An arginine on a helix stands out at this site on the LpdD-like chaperone-like domain-containing protein from Paenibacillaceae: two loops of a nanobody binder converge on it. Every structure and binding outcome here is computed, not measured.

Target: MGTFDDLELKAIRLGLDHLIVITGGAAHVGAASTSFPAANGAIETYTAAVPGHKEHLLTDGLADQISRQLGVTAVVVMGIHYDGLKPEEIEEISRRTERMVDSYIAEIKSANG

Starting nanobody: EVQLVESGGGLVKPGGSLRLSCAASGFTSNIDGMAWFRQAPGKEREFVSAIYVAGPTYYADSVKGRFTISRDNAKNSLYLQMNSLRAEDTAVYYCAALSSKSPRSDYDYWGQGTLVTVSS

A model of the two together, with the target as the first chain:
């Protein structure tokens, strides 16, 4: 019914760490990003992108956000594909995925504390 | 914006202890973690310890087992308990904060530092 209502976040806990998979549309993997606290106290992020896909523009920031706010390793895998997206629709997808991650982080923080 | 003010530095003999404090004020809801860094004369600033709001703590190898980082959420204060101090721990110690909005790998907010001198 609503545009992009099929966006979905699934999570797997790997000990203290988090594996997040975000999908939508005719989904197949477009990028994966891993973020973690590095030895210098800052968060490092490594991203692998499938050629011709742009999900790395989102996974990079989302993994960083989860890792920074939870202080552990986070992996974000994204497979989002919708035909004929306009710039404002790409922005809407970005905002929705950010809100989904925000909600997930809030849920984890509530359970921990 | 966040302001950070360190205190508790001073002169201490080798083997002694010192407790550093960092008071955070301003709009702190955007802070994901806080850290201590130090800089000895003629050396680059180096990481000492970090604590994330969610709880995990991290230490540089050179201070593990001797230093303990902690945070008092009610007071928005960060602490560093330094035990078994050595001459090589002599440095200016800086409090830093990791913002939710900062670019990756950057601490956006820094204090002005507090001097710790370890000398006989």
């Amino acid at each position: 019914m609503g545009t992009f209502d099929d966006l979905e976040l699934k999570a797997i806990r790997l000990g203290l760490d988090h594996l997040i998979v975000i999908t939508g549309g005719a989904a197949h993997v477009g990028a994966a990003s891993t973020s973690f606290p590095a030895a210098n106290g800052a968060i490092e992020t490594y991203t692998a992108a499938v050629p011709g896909h742009k999900e790395h523009l989102l996974t990079d920031g989302l993994a960083d956000q989860i890792s920074r706010q939870l202080g552990v390793t986070a992996v974000v895998v994204m497979g989002i594909h919708y035909d004929g997206l306009k710039p404002e629709e790409i922005e809407e997808i970005s905002r929705r995925t950010e809100r989904m991650v925000d909600s997930y982080i809030a849920e984890i923080k509530s359970a921990n504390g | 914006e966040v302001q950070l003010v360190e205190s508790g530095g001073g002169l201490v003999k080798p083997g002694g202890s010192l407790r550093l404090s960092c008071a955070a004020s301003g709009f702190t809801s955007n802070i994901d973690g806080m850290a201590w860094f130090r800089q000895a004369p003629g050396k680059e600033r180096e990481f000492v310890s970090a604590i994330y709001v969610a709880g995990p703590t991290y230490y540089a190898d050179s201070v593990k087992g001797r230093f303990t980082i902690s945070r008092d959420n009610a007071k928005n204060s960060l602490y560093l308990q330094m035990n078994s101090l050595r001459a090589e721990d002599t440095a200016v110690y800086y409090c830093a904060a990791l913002s939710s909005k900062s670019p990756r790998s950057d601490y956006d907010y820094w204090g002005q530092g507090t001097l710790v001198t370890v000398s006989s």

Numbering is sequential along each chain, not by an antibody scheme. That arginine, target Arg68, meets binder Asp32 in CDR1 and Leu98 and Ser99 in CDR3, while CDR2 covers target Pro37 and Leu70 to Val72. Each step changes one binder residue in the running best, initially the starting design.

Problem 1. Would Ser102 to Glu in CDR3 be considered an affinity-maturing change?

Solution. No, predicted affinity stays about flat. Serine only grazes target Arg68, and glutamate merely brushes Arg68 and Asp64, forming no salt bridge. Binder Arg104 adds packing against target Asp60, but the start remains the running best.

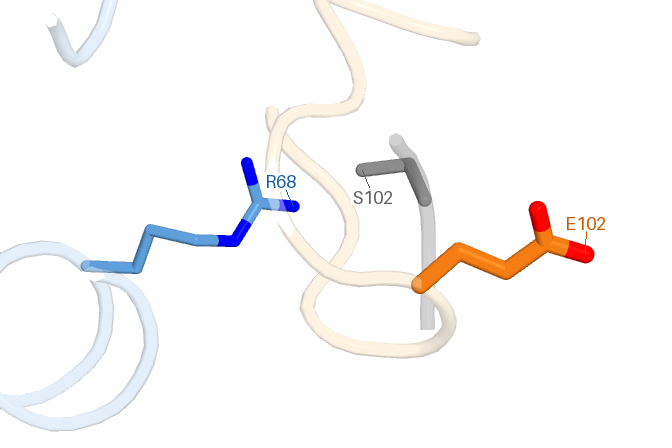
Ser102 to Glu near target Arg68, with the old side chain gray, the new orange and the target blue. Here and below, any dashes link polar atoms that lie close in one sampled model; the text follows the consensus of the predictions, so the two can differ.

Problem 2. Is the CDR3 variant Asp106 to Trp predicted to bind more strongly?

Solution. No, it is predicted to bind more weakly. Aspartate has no lasting target contact, and the variant cannot be placed reliably, so contacts leave the loss unexplained.

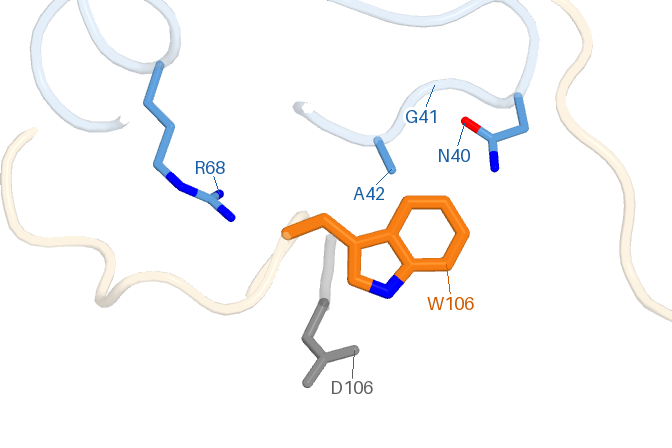
Asp106 to Trp, with target Asn40 to Ala42 and Arg68.

Problem 3. Is the CDR3 variant Arg104 to Trp predicted to be the better binder?

Solution. No, predicted far worse. Arginine forms a salt bridge with target Asp60. Bulky, neutral tryptophan cannot pair with that charge, which may be why no dependable complex emerges.

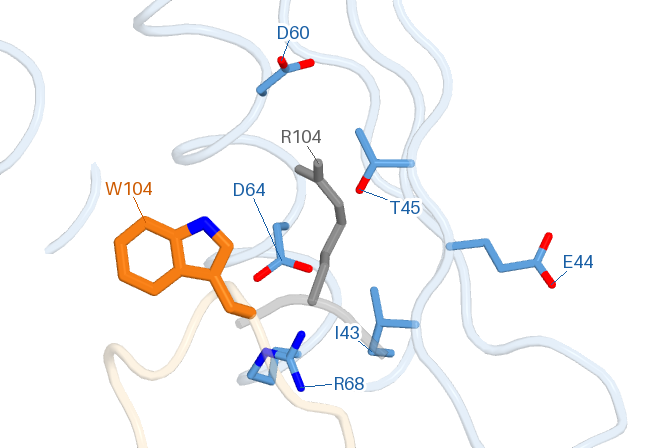
Arg104 to Trp, with target Thr45, Asp60 and Asp64.

Problem 4. Would Arg104 to Gly mature affinity?

Solution. No, it sharply erodes predicted affinity. Glycine has no side chain to reach target Asp60, and the binding mode becomes uncertain. Losses with both large and tiny replacements suggest that arginine's own chemistry matters.

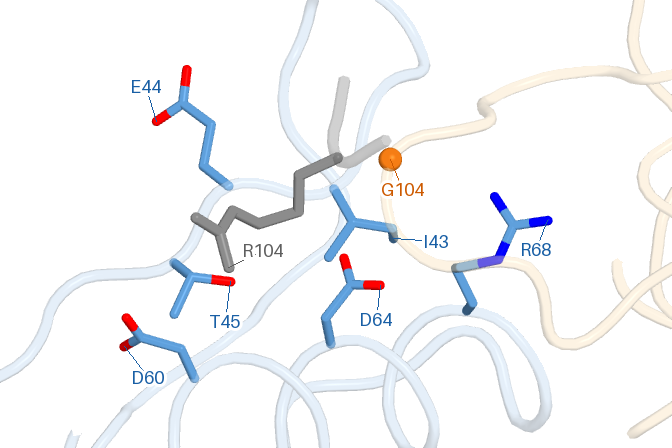
Arg104 to Gly, with target Thr45, Asp60 and Asp64.

Problem 5. Is the CDR3 variant Ser105 to Gly predicted to bind more strongly?

Solution. Yes, it is predicted to bind far more strongly and becomes the running best. Serine skims target Ala42, Ile43 and Arg68, whereas glycine makes a backbone-to-backbone hydrogen bond with Ile43. Small and flexible, glycine probably lets the loop settle against this strand.

Elsewhere, binder Val53 replaces Asp32 in packing against target Gln69, binder Pro56 reaches target Leu70, and the binder's Ser102 backbone bonds to target Arg68.

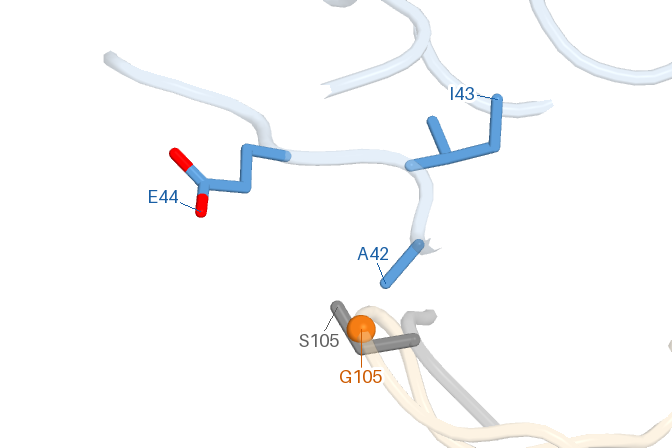
Ser105 to Gly beside target Ala42, Ile43 and Glu44.

Problem 6. With Gly105 carried forward, does Ser102 to Trp make a better predicted binder?

Solution. No, predicted far worse. Serine's backbone now hydrogen-bonds to target Arg68, while the variant finds no reliable fit. The large ring may crowd the loop against the helix.

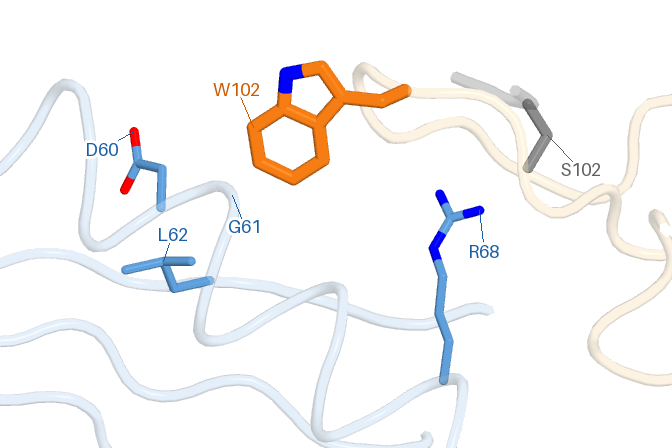
Ser102 to Trp, overlaid on the earlier pose, with target Asp60 to Leu62 and Arg68.

Problem 7. Would Ser102 to Val be an affinity-maturing change?

Solution. No, it erodes predicted affinity. The backbone bond to target Arg68 fades to a glancing contact. Binder Val53 and Pro56 leave target Gln69 and Leu70, although binder Asp32 regains its Gln69 packing. Since glutamate is tolerated in the starting design, valine's branching or hydrophobicity may matter more than its size.

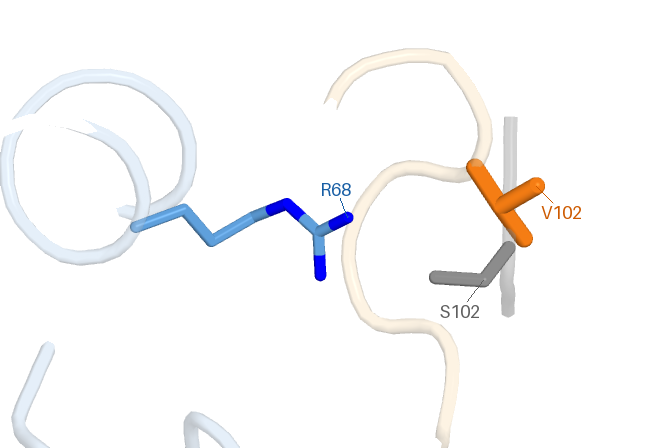
Ser102 to Val near target Arg68.

Problem 8. Is the CDR1 variant Asp32 to Ser predicted to bind more strongly?

Solution. No, modelled binding is weaker. Aspartate forms a salt bridge with target Arg68 and a hydrogen bond with Gln69; serine instead bonds to Arg68's backbone. Other contacts shift, including new ones from binder Ser100 to target Gln65 and Gln69, but apparently cannot replace the charge pair.

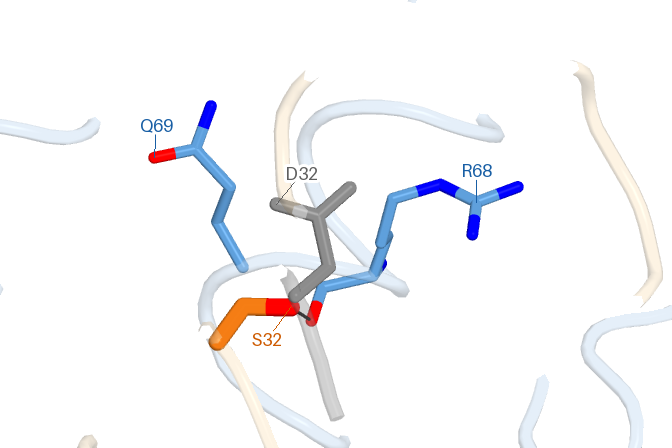
Asp32 to Ser beside target Arg68 and Gln69.

Problem 9. Is the CDR2 variant Ala54 to Phe predicted to be the better binder?

Solution. No, predicted worse. Alanine rests on target Leu70, whereas phenylalanine lies against Lys109. Binder Asp32 switches its salt bridge from target Arg68 to Lys109, and binder Tyr52 loses target Pro37, suggesting that the ring displaces the nanobody.

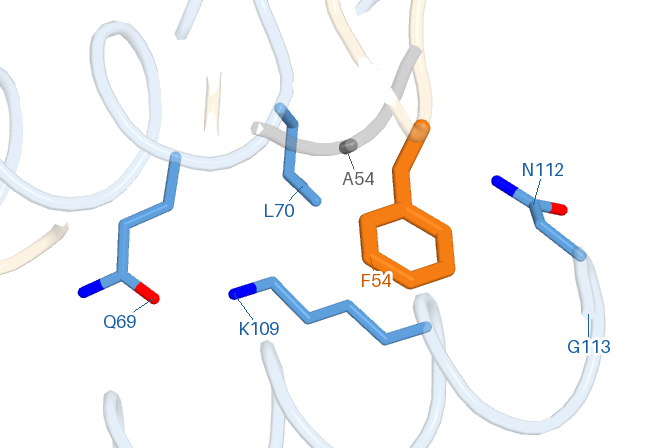
Ala54 to Phe, with target Gln69, Leu70 and Lys109.

Problem 10. Would Arg104 to Leu mature affinity?

Solution. No, predicted affinity falls steeply. Arginine here lies against target Asp60 and Asp64, and leucine yields no trustworthy arrangement. Like tryptophan and glycine, it lacks the positive charge this acidic patch seems to prefer.

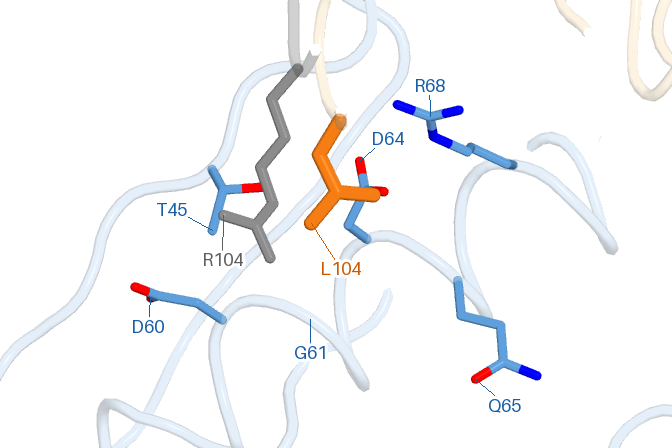
Arg104 to Leu, overlaid on the earlier pose, with target Thr45, Asp60 and Asp64.

Problem 11. Is the CDR2 variant Pro56 to Val predicted to bind more strongly?

Solution. Yes, modelled binding is stronger, and Val56 joins the running best. Proline contacts target Leu70 and Gly71; valine covers Gly71 and Val72, just beyond the helix. Removing proline's ring may relax the backbone while keeping a nonpolar surface.

Binder Phe37 and Leu98 gain packing with target Asn40 and Ala42, respectively, and binder Arg104 bonds to target Thr45. These gains seem to outweigh binder Tyr52 losing target Ile43 and binder Ser102 losing its bond to target Arg68.

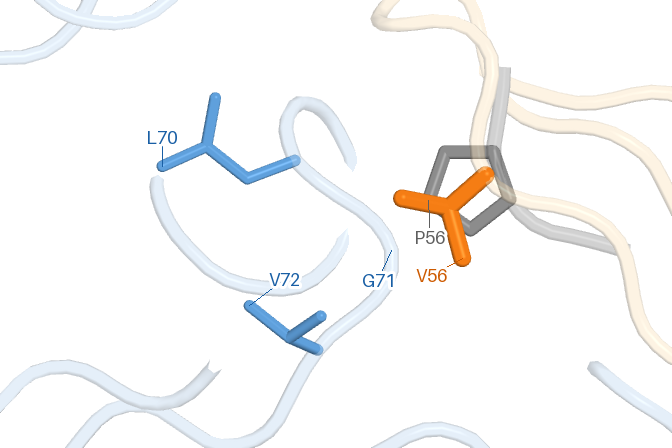
Pro56 to Val beside target Leu70, Gly71 and Val72.

Problem 12. Does Asp32 to Val make a better predicted binder?

Solution. No, predicted far worse. Aspartate touches target Gln69 and pairs with Arg68, while the variant has no convincing placement. Valine offers neither aspartate's charge nor serine's hydroxyl, plausibly explaining the larger loss.

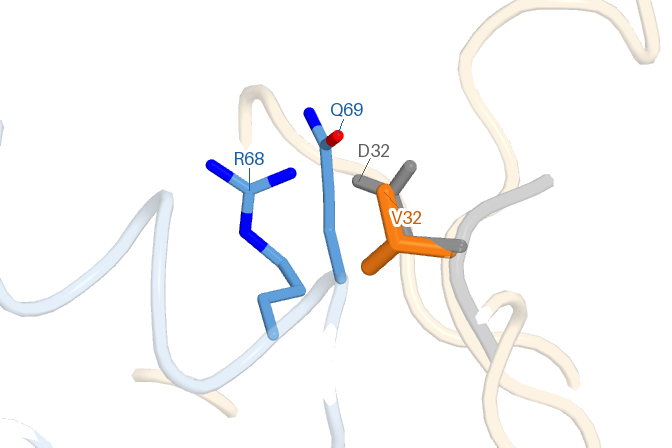
Asp32 to Val, overlaid on the earlier pose, with target Arg68 and Gln69.

Problem 13. Would Ser99 to Gln in CDR3 be an affinity-maturing change?

Solution. No, it greatly erodes predicted affinity. Serine now scarcely meets target Arg68, yet glutamine leaves the complex uncertain. The contacts do not explain this.

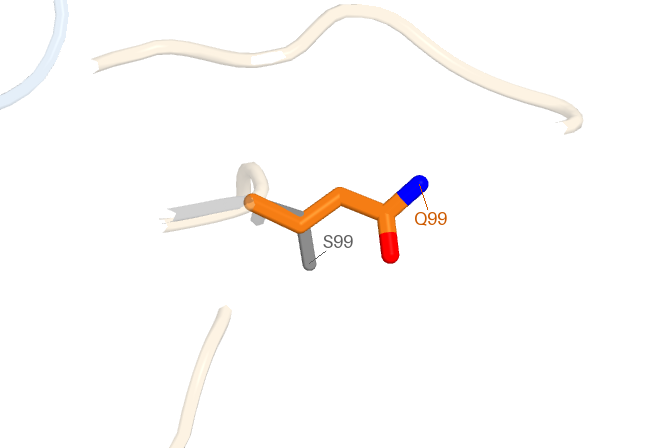
Ser99 to Gln, overlaid on the earlier pose, with no target residue close enough to draw.

Problem 14. Is the CDR3 variant Ser100 to Ala predicted to bind more strongly?

Solution. Yes, computed binding is stronger, and Ala100 is carried forward. Both residues only brush target Arg68, so contacts give no explanation. Alanine might favor the loop's bound shape.

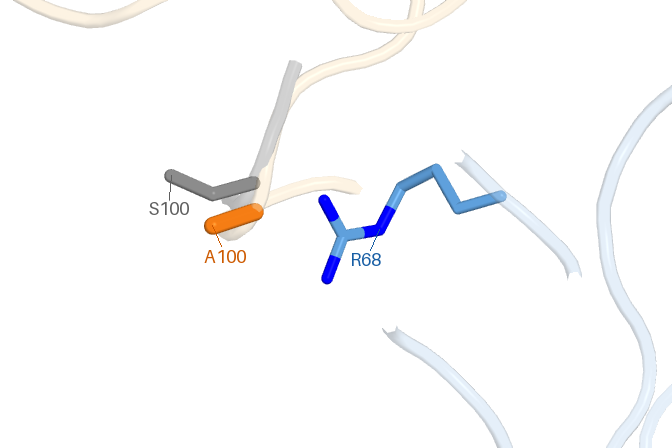
Ser100 to Ala near target Arg68.

Problem 15. Is the CDR2 variant Tyr58 to Gln predicted to be the better binder?

Solution. No, predicted far worse. Tyrosine covers target Pro37 and Gly71 and hydrogen-bonds to Gly71's backbone. Glutamine bonds to the target's Ala38 backbone instead, and probably cannot replace the ring's broad surface. Other binder contacts with target Asn40, Gly41 and Thr45 disappear, though CDR3 regains backbone bonds to target Arg68.

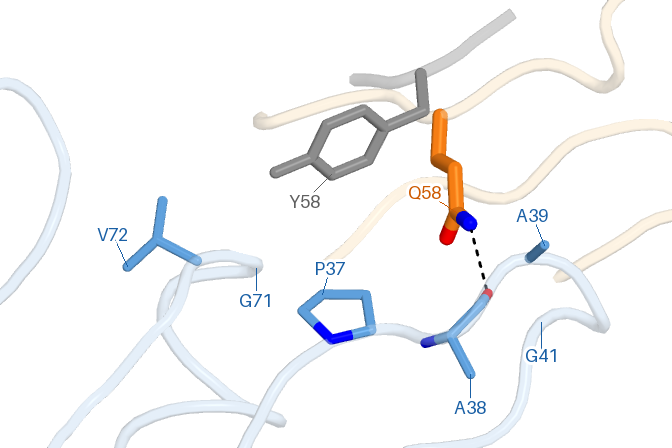
Tyr58 to Gln, with target Pro37, Ala38 and Gly71.

Problem 16. Would Tyr107 to Ser in CDR3 mature affinity?

Solution. No, predicted affinity drops sharply. Tyrosine hydrogen-bonds to the backbone of target Asn40, Gly41 and Ala42 and lies across the latter two. The variant has no reliable fit, perhaps because serine's hydroxyl falls short.

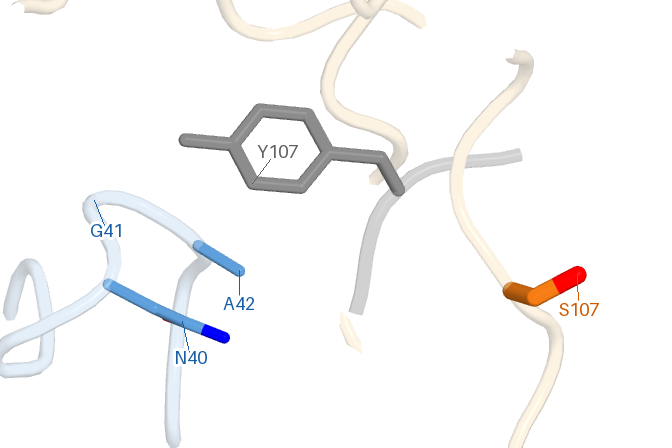
Tyr107 to Ser, overlaid on the earlier pose, with target Asn40 to Ala42.

Problem 17. Is the Tyr107 to Arg variant predicted to bind more strongly?

Solution. No, it is predicted to bind far more weakly. Arginine has reach and can donate hydrogen bonds, yet its placement is also doubtful. Target Asn40 to Ala42 seems to favor a rigid ring with a polar tip.

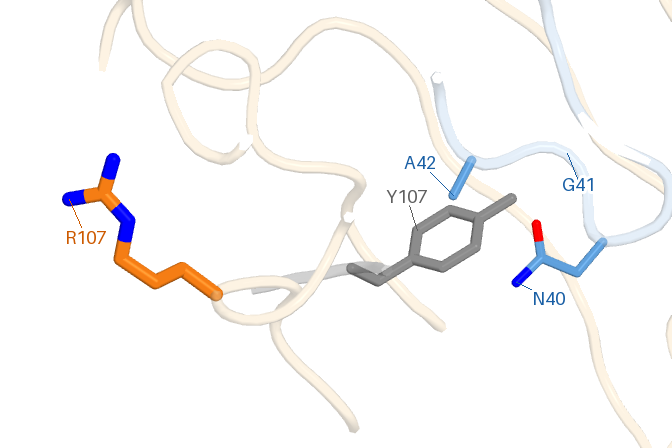
Tyr107 to Arg, overlaid on the earlier pose, with target Asn40 to Ala42.

Problem 18. Does Gly105 to Ser make a better predicted binder here?

Solution. No, predicted far worse. Glycine's backbone bonds to target Asn40 and Ile43, and restoring serine leaves no dependable complex. As step 5 suggests, even a small side chain may hinder this close approach.

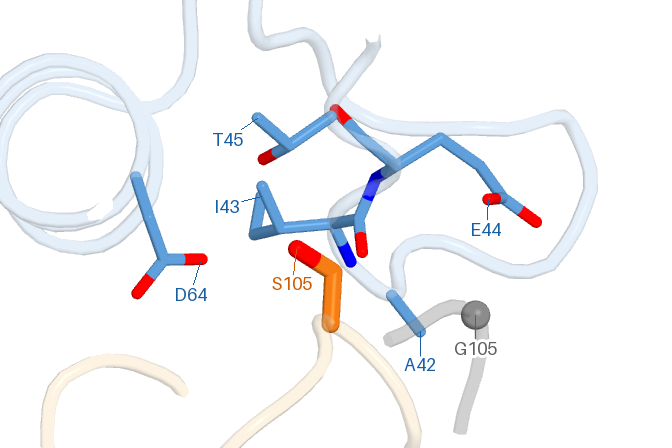
Gly105 to Ser, overlaid on the earlier pose, with target Ala42 to Thr45 and Asp64.

Problem 19. Would Leu98 to Asp in CDR3 be an affinity-maturing change?

Solution. No, it severely erodes predicted affinity. Leucine nestles against target Ile43 and Arg68, while the variant cannot be positioned with confidence. Despite the nearby positive charge, burying aspartate beside isoleucine is probably costly.

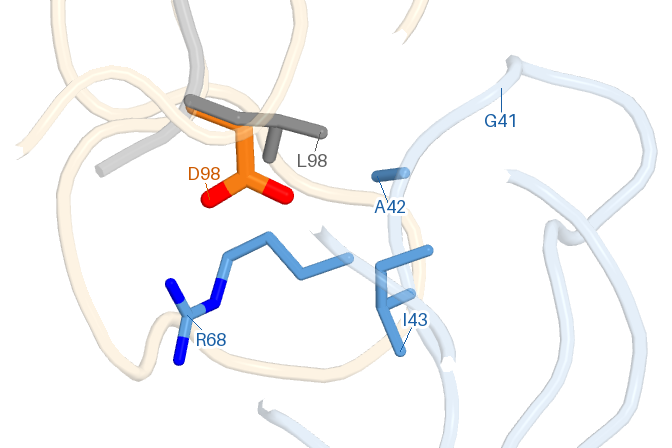
Leu98 to Asp, overlaid on the earlier pose, with target Gly41 to Ile43 and Arg68.

The best design overall combines Ser105 to Gly, Pro56 to Val and Ser100 to Ala. It is predicted to bind far better than the start, with a confidently modelled interface.

Final nanobody: EVQLVESGGGLVKPGGSLRLSCAASGFTSNIDGMAWFRQAPGKEREFVSAIYVAGVTYYADSVKGRFTISRDNAKNSLYLQMNSLRAEDTAVYYCAALSAKSPRGDYDYWGQGTLVTVSS

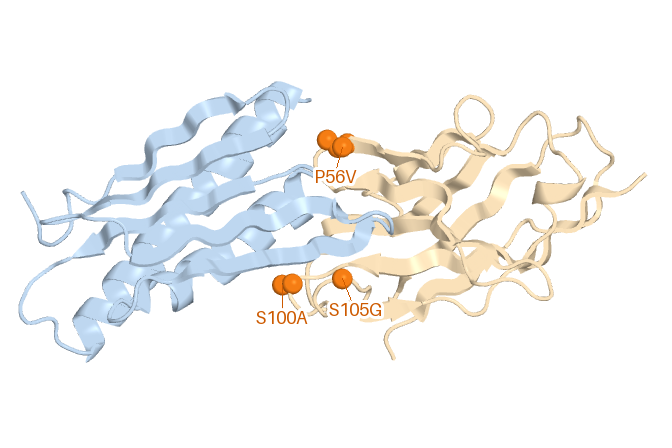
The final complex, with the target pale blue, the binder pale orange and the changed side chains as orange spheres.

The predictions favor a binder that matches the target's helical charges: acidic Asp32 for target Arg68, and long, basic Arg104 for target Asp60 and Asp64. They favor hydroxyl-bearing rings, with binder Tyr58 over target Pro37 and Gly71 and binder Tyr107 along target Asn40 to Ala42. Target Ile43 appears best served by the binder's hydrophobic Leu98 and the bare backbone of Gly105, while binder Val56 and Ala100 add further predicted gains.

The predictions argue against removing those charges or rings, adding bulk at binder positions 54, 99 or 105, placing valine or tryptophan at 102 or tryptophan at 106, and putting an acid at 98.